Fitting a minibinder to the phosphatase KdsC

This site on bacterial 3-deoxy-D-manno-octulosonate 8-phosphate phosphatase, KdsC, poses a mixed chemical problem: a strand offers backbone hydrogen bonds, while nonpolar, basic and acidic side chains lie close together around it. All structures and changes in binding here are computed, and none has been checked by measurement.

Target sequence: MVAMDVDGVLTDGGVFYSEEGEALKRFHMRDGMGIVKLQKAGLLTAIVTTESTAFSTRRAEKLHIAEVHTGITQKLDVLKDMCQRHQLSLTEVCFIGDDINDLEALKAVGFACSVADGSEGPRQASHYVTTVKGGQGAVREVCDLILRAKADNPG

Starting 79-residue binder: MESLSSEALVRALKRIFSGEGVDAYPDPKDPDFIIIEFTFDDGVEILLRVPRAELARQARSDARLRAYVERLRARAARQ

Here is the predicted structure of the unmutated complex.
């Protein structure tokens, strides 16, 4: 399973507010293509985010992401729930994060990833730090790494 | 005054911008907003949350609505 944050991971972390709340998010097409490649290889994909706006839900719908969890404050609890429902252990989970609220999840999963421009704590807690920044293809970099590792271990 | 539905506005936007890297859909959490999605040549994809009433005011003609959305696109590209 590959689970990822939205803000600072799928986006560049920019947040634009209006009187009615958040007005804009920036994504990158390369990340979307990476997620689709994982799914075609039979991997479960998930979004786990603290934000609760329609942007993350719409992006997940467009990409057919299997598990969409918005408005989450305890990301590790959600990962454990998904593992139980899908008969996975946390050792079979890749999590991609960028900030302090991701630390518990990053420390608990079998493959912890951080983006190049993420916070120092998450980067130091991760097994892999991308060379590409969040919202600029960092998720695609992780997707390609996972798929390359699967191809190297055919059996 | 005039109250176009989210569905009517979304259909108009999809028709006007067919093949131009612009898509639209209702905000599933708030019917007073429409999400407009811009795709750019460099792979950047930008989602905007725009008041339905503002789009409805601009939809007095296809030309006016197009001009308004092109201004939104230009502003979003500079972000």
């Amino acid at each position: 399973m590959v689970a990822m944050d939205v803000d600072g991971v799928l986006t560049d972390g920019g947040v634009f507010y209006s009187e009615e709340g958040e007005a804009l998010k920036r994504f990158h097409m390369r990340d979307g293509m990476g997620i689709v490649k994982l799914q075609k290889a039979g991997l479960l994909t998930a979004i786990v985010t603290t934000e609760s706006t329609a942007f993350s839900t719409r992006r997940a719908e467009k990409l057919h992401i299997a598990e969409v969890h918005t408005g989450i404050t305890q990301k590790l609890d959600v990962l454990k729930d998904m593992c139980q429902r899908h008969q996975l252990s946390l050792t079979e989970v890749c999590f991609i994060g960028d900030d302090i609220n991701d630390l518990e999840a990053l420390k608990a999963v079998g493959f912890a990833c951080s983006v190049a421009d993420g916070s120092e704590g998450p980067r130091q807690a991760s097994h892999y730090v991308t060379t590409v920044k969040g919202g600029q293809g960092a998720v695609r970099e992780v997707c390609d790494l996972i798929l390359r590792a699967k191809a190297d271990n055919p059996g | 005054m005039e109250s176009l539905s989210s569905e009517a506005l979304v259909r108009a936007l999809k028709r006007i911008f067919s093949g131009e890297g612009v898509d639209a859909y209702p905000d599933p959490k708030d019917p007073d907003f429409i999400i407009i999605e811009f795709t750019f040549d460099d792979g950047v994809e930008i989602l905007l949350r725009v008041p339905r009433a503002e789009l409805a005011r601009q939809a007095r003609s296809d030309a006016r609505l197009r001009a308004y959305v092109e201004r939104l696109r230009a502003r979003a590209a500079r972000q």

The binder's third strand pairs with the target backbone from A23 to M29. Target residues are always marked as such; all others are the binder's. Each candidate is made from the template, the best design so far, which changes only where stated.

How does P28K+V44A+L48A compare with the starting template? It is predicted to bind better and becomes the template. Loop residue K28 trades proline's contact with target A54 for a salt bridge to target E61. The third-strand alanines still touch target R26 and L24, so bulk there seems unnecessary.

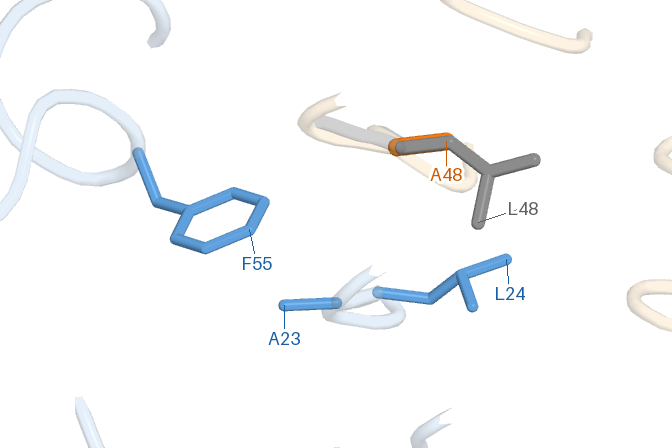
L48A, with the old side chain gray, the new one orange, and target A23, L24 and F55 blue. Each close-up shows one of several predicted models, with close polar atoms joined by dashes; the description keeps to bonds found in a majority of the models.

Is I46A+L47D worth pursuing? No, predicted binding is far worse, and the complex cannot be modelled reliably. I46 lies against target L24 and R26, and L47 against target F27, F55 and R58, so replacing both may remove too much nonpolar surface.

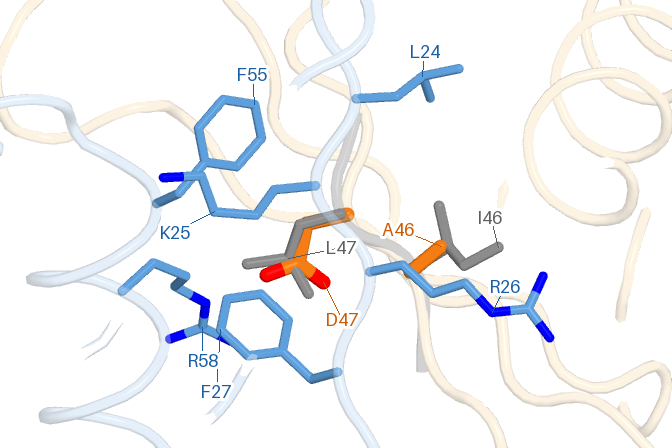
L47D and I46A beside target L24, K25, R26, F27, F55 and R58.

Would K29D+E45Y+L47D be preferred? No, the template is predicted to bind far better. The candidate has no dependable docked structure. Removing E45's salt bridges to target R59 and K62 is one possible cause, alongside the charge changes at loop position 29 and at 47.

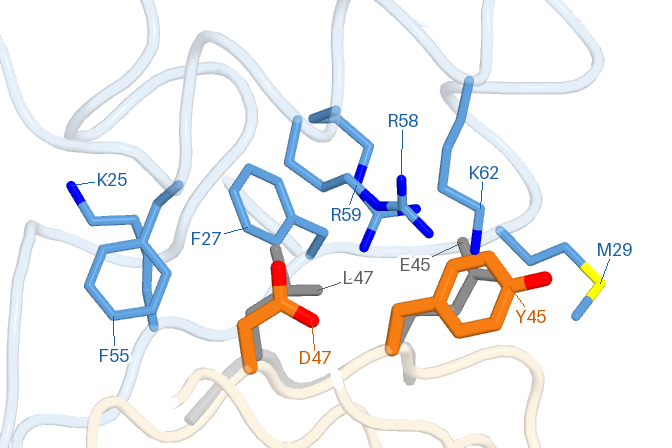
E45Y and L47D beside target K25, F27, M29, F55, R58, R59 and K62.

Does L47K+Q79I enhance binding? No, predicted binding falls sharply, and the binder's placement is uncertain. Lysine at 47 may be repelled by target R58 and R59; the effect of replacing terminal Q79, which touches target R26, is unclear.

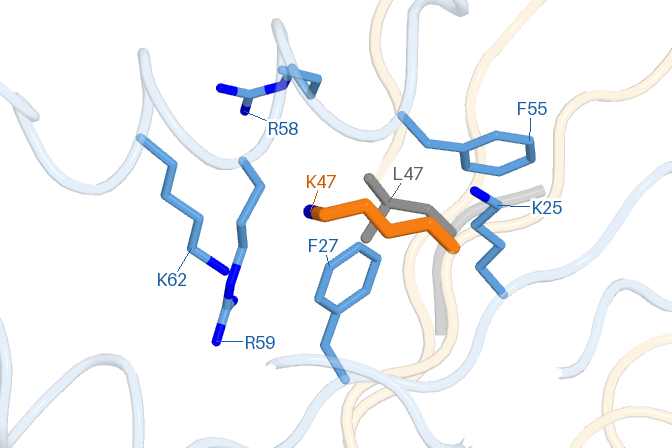
L47K beside target K25, F27, F55, R58, R59 and K62.

Is L4F+I35R+Q79R at least as good as the template? No, it is predicted to fall far short, with no trustworthy complex. L4 makes no lasting target contact, but the arginines at 35, on the second strand, and 79 may be repelled by target R58 and R26.

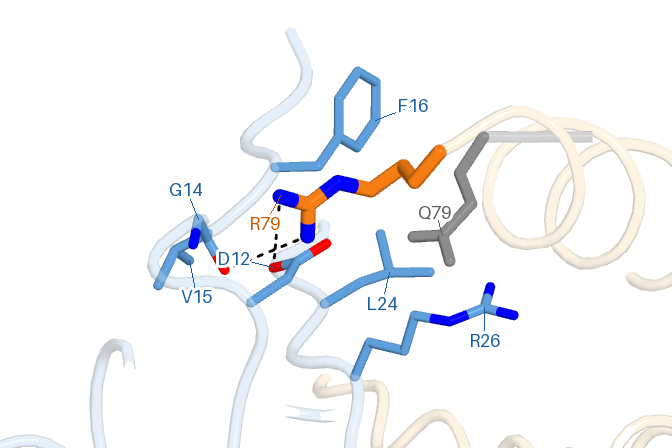
Q79R beside target D12, F16, L24 and R26.

How does Y25F+I46V compare in affinity? It is predicted to outperform the template and replaces it. First-strand F25 meets target R58 without a hydroxyl, V46 still reaches target L24 and R26, and P51 now touches target G21. Such similar contacts do not clearly explain the gain.

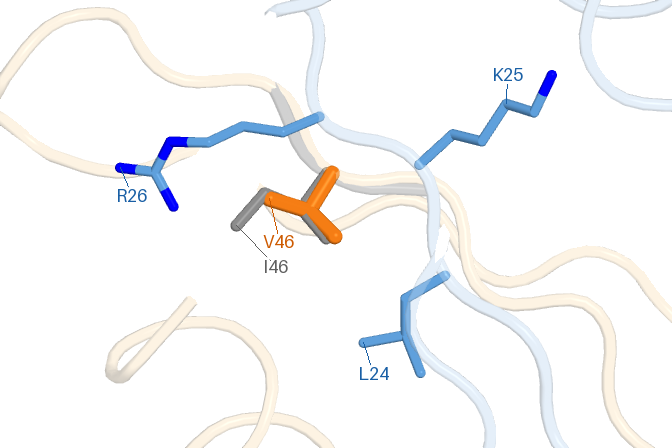
I46V beside target L24, K25 and R26.

Is E45M+R75N+Q79W worth pursuing? No, it is expected to bind far worse. M45 keeps the backbone pairing but loses the salt bridges to target R59 and K62, and N75, on the third helix, loses one to target E22. W79's broader contact with target F16, L24, K25 and R26 apparently cannot compensate.

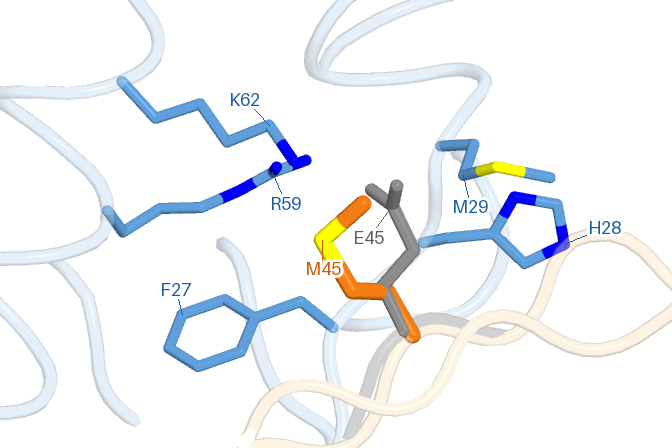
E45M beside target F27, H28, M29, R59 and K62.

Would L47D+P51W+Q58H be preferred? Yes, it is predicted to bind far better and becomes the template. D47 keeps leucine's backbone bond to target K25 and contacts with target F27 and F55, and adds a salt bridge to target R59, while E37 gains one to target R58. W51 gives up proline's contacts with target G21 and E22, and H58 stays off the interface. Charge pairing probably helps, though the earlier losses with L47D suggest that its companions matter.

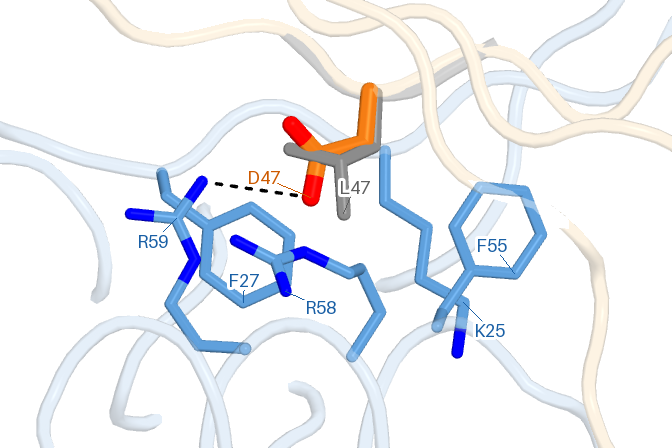
L47D beside target K25, F27, F55, R58 and R59.

Does F25Y+D47L+Q79L enhance binding? No, it greatly reduces predicted binding. Y25 still meets target R58 and L79 rests on target F16 and L24, but both newly gained salt bridges vanish. Since W51 and H58 remain, this points toward D47's importance without isolating it.

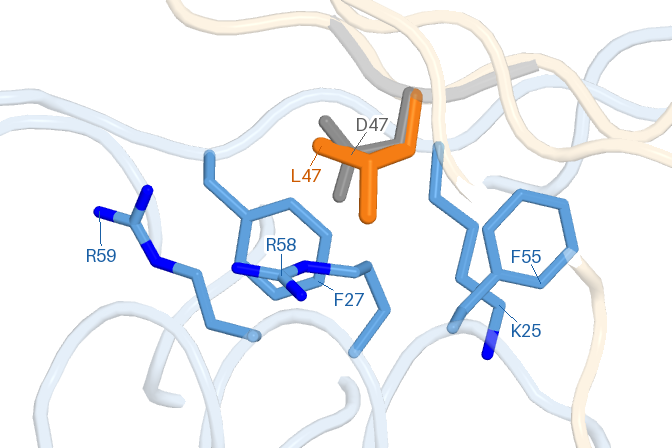
D47L beside target K25, F27, F55, R58 and R59.

Does E37W+E45V+A48E clear the bar set by the template? No, its predicted binding falls far short, and no reliable arrangement emerges. It removes the acids paired with target R58, R59 and K62 and puts a charge by nonpolar target L24, all plausibly harmful.

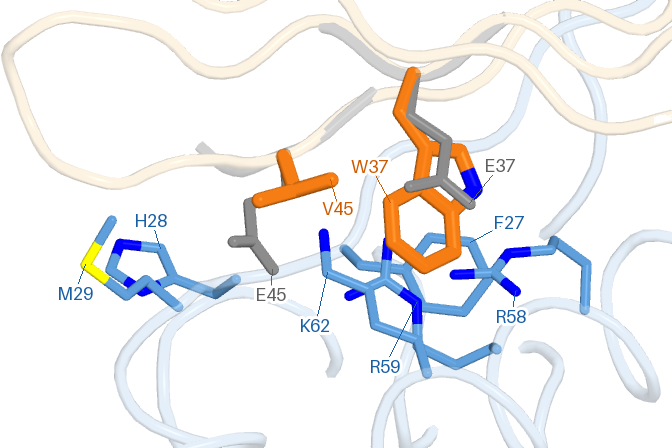
E45V and E37W, laid onto the template's pose, beside target F27, M29, R58, R59 and K62.

How does I35V+E37I+E45V compare? Its computed affinity is far lower. Positions 35 and 37 lose hold of the target helix, V45 keeps its backbone bond but forms no salt bridges, and D47 parts from target R59. Strand pairing alone seems insufficient.

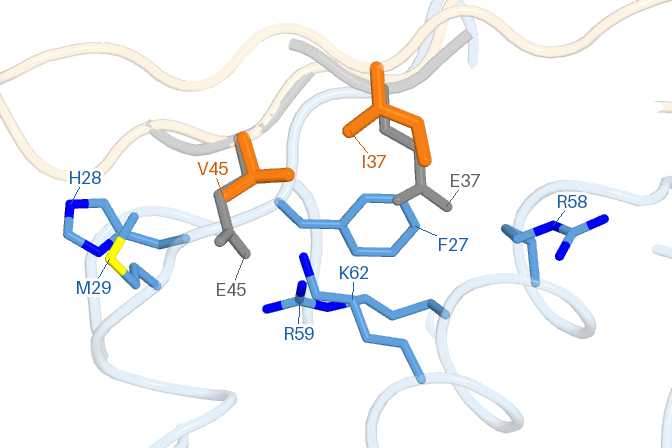
E45V and E37I beside target F27, M29, R58, R59 and K62.

Is D42K+L72M+Q79K worth pursuing? No, modelled binding is far weaker. K42 and K79 gain backbone hydrogen bonds to target H28 and R26, and M72 stays against target E22. However, V46 leaves target F16 and A48 leaves target L24, and added positive charge may suit this region poorly.

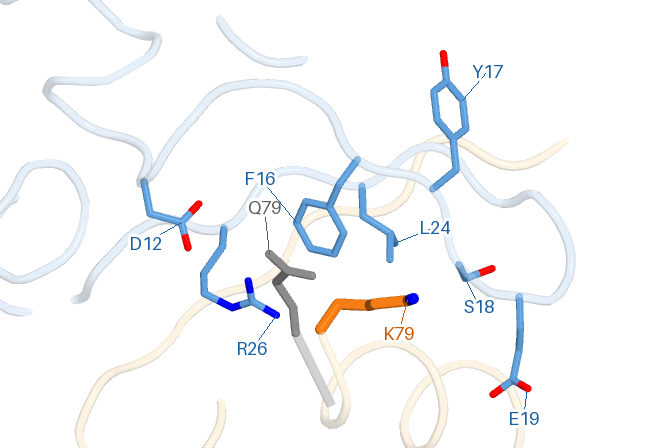
Q79K beside target D12, F16, E19, L24 and R26.

Would E45V+Q79F be preferred? No, the template is expected to bind far better. F79 spreads over target V15, F16 and L24 through R26, a surface glutamine only grazes. The loss of E45's salt bridges, and of E37's to target R58, probably outweighs this.

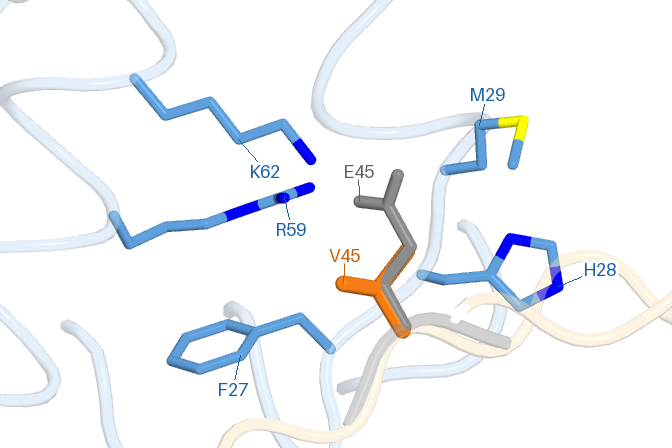
E45V beside target F27, H28, M29, R59 and K62.

Does D47E+R71K+R75Y enhance binding? No, it reduces predicted binding. E47 retains the salt bridge to target R59, position 71 still only brushes target E20, and Y75 adds contact with target L24. E37 shifts from target R58 to R59, so the longer acid may disturb its neighbours, but the cause is unclear.

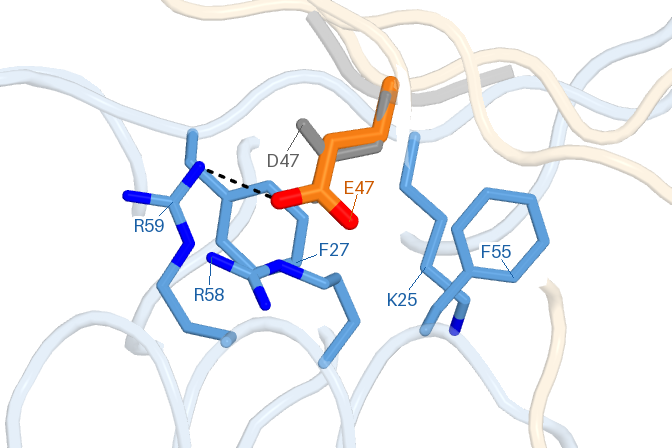
D47E beside target K25, F27, F55, R58 and R59.

Is D47F+W51P at least the template's equal? No, it is predicted to fall far short. P51 regains target G21 and E22, while F47 lies against target R58 and R59 without pairing with their charge. Nonpolar bulk appears a poor replacement for the acid.

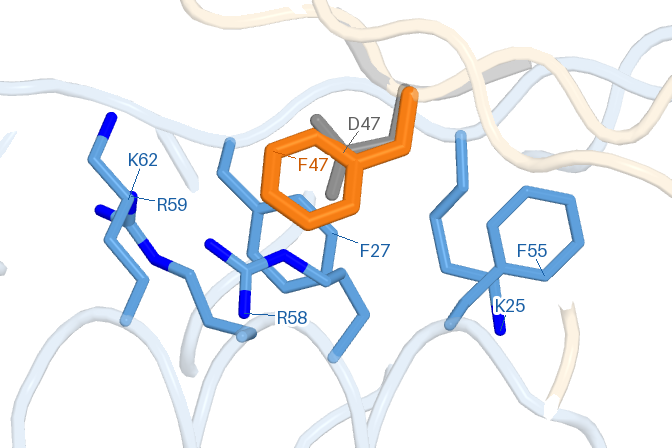
D47F beside target K25, F27, F55, R58, R59 and K62.

How does F25E+E45Y+Q79R compare? Its predicted affinity is far lower. E25 gains a salt bridge to target R58 and R79 hardly reaches target R26, while Y45 exchanges its salt bridges for a hydrogen bond to target R59. An acid at 25 does not seem to replace one at 45.

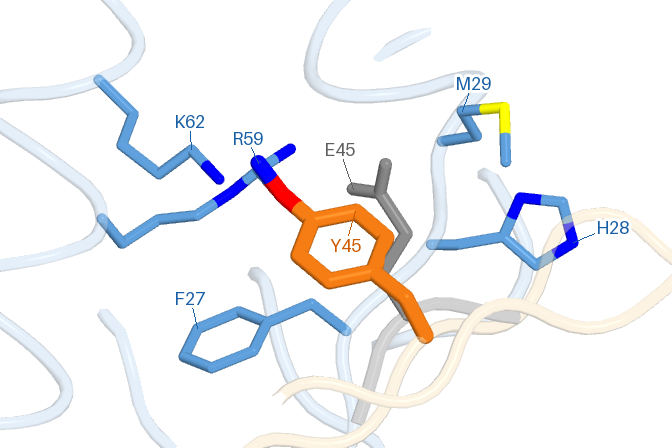
E45Y beside target F27, H28, M29, R59 and K62.

Is A48L+R75A worth pursuing? No, it is predicted to bind far worse. L48 touches target L24 just as alanine does, while A75 loses target F16 and S18 and the hydrogen bond to target Y17's backbone. That loss, or crowding at 48, could be responsible.

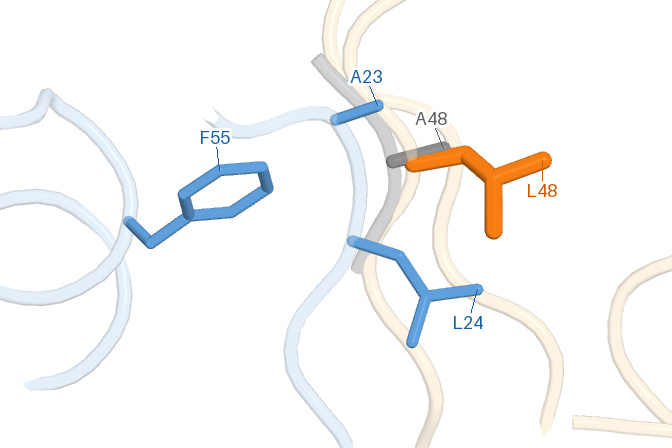
A48L beside target A23, L24 and F55.

Would D42Y+R75V+Q79V be preferred? No, predictions strongly favor the template. Y42 makes no lasting contact, and V75 keeps only target S18. Although V79 engages target F16 and R26, D47 loses its salt bridge to target R59, which may add to the cost.

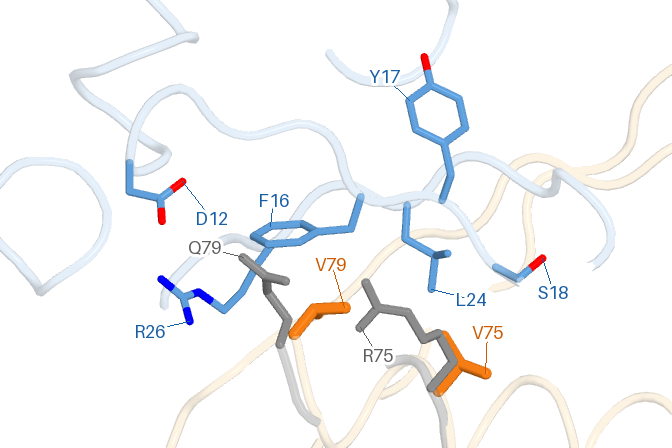
R75V and Q79V beside target D12, F16, Y17, S18, L24 and R26.

Does F25R+W51F+R75E enhance binding? No, computed binding is weaker. Position 51 remains out of steady contact, but R25 sits by target R58 and E75 near target E19, both probably repulsive pairings. The hydrogen bond to target Y17 also disappears.

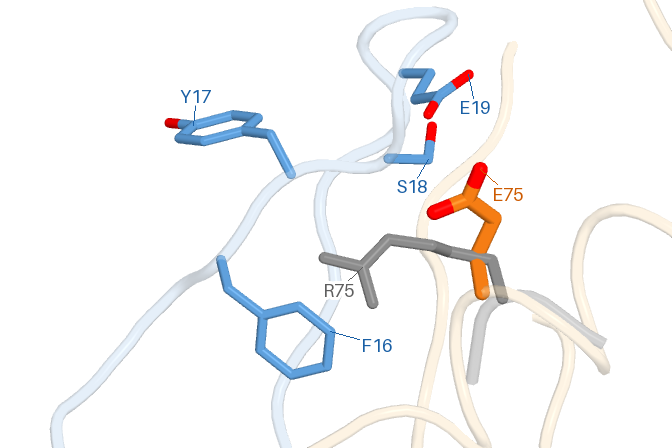
R75E beside target F16, Y17, S18 and E19.

The best design carries Y25F+P28K+V44A+I46V+L47D+L48A+P51W+Q58H. It is predicted to bind far better than the start, with a confidently modelled interface.

Final sequence: MESLSSEALVRALKRIFSGEGVDAFPDKKDPDFIIIEFTFDDGAEVDARVWRAELARHARSDARLRAYVERLRARAARQ

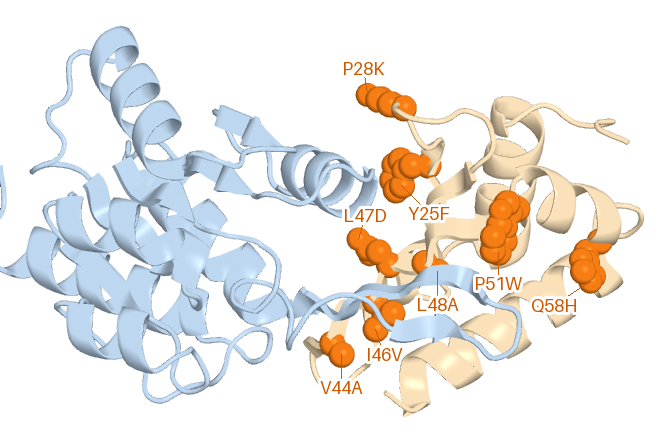
The final complex, with the target pale blue, the binder pale orange, and side chains that differ from the start as orange spheres.

The predictions favor a strand that pairs with the target backbone through G43, E45, D47 and R49, with acids at 37, 45 and 47 facing target R58, R59 and K62. Small nonpolar residues suit 46 and 48 beside target L24. Around this core, the favored design sets F25 against target R58, K28 by target E61, and R75 along target F16, Y17 and S18.

Because substitutions always come in groups, each preference is an inference. Still, every candidate that replaces E45 or R75 is predicted to bind worse, and extra nonpolar contact at 79 never rescues one. The predictions argue against trading the acids for hydrophobic bulk, placing positive charge at 25, 35 or 47 beside the target's basic helix, and putting an acid at 75 near target E19.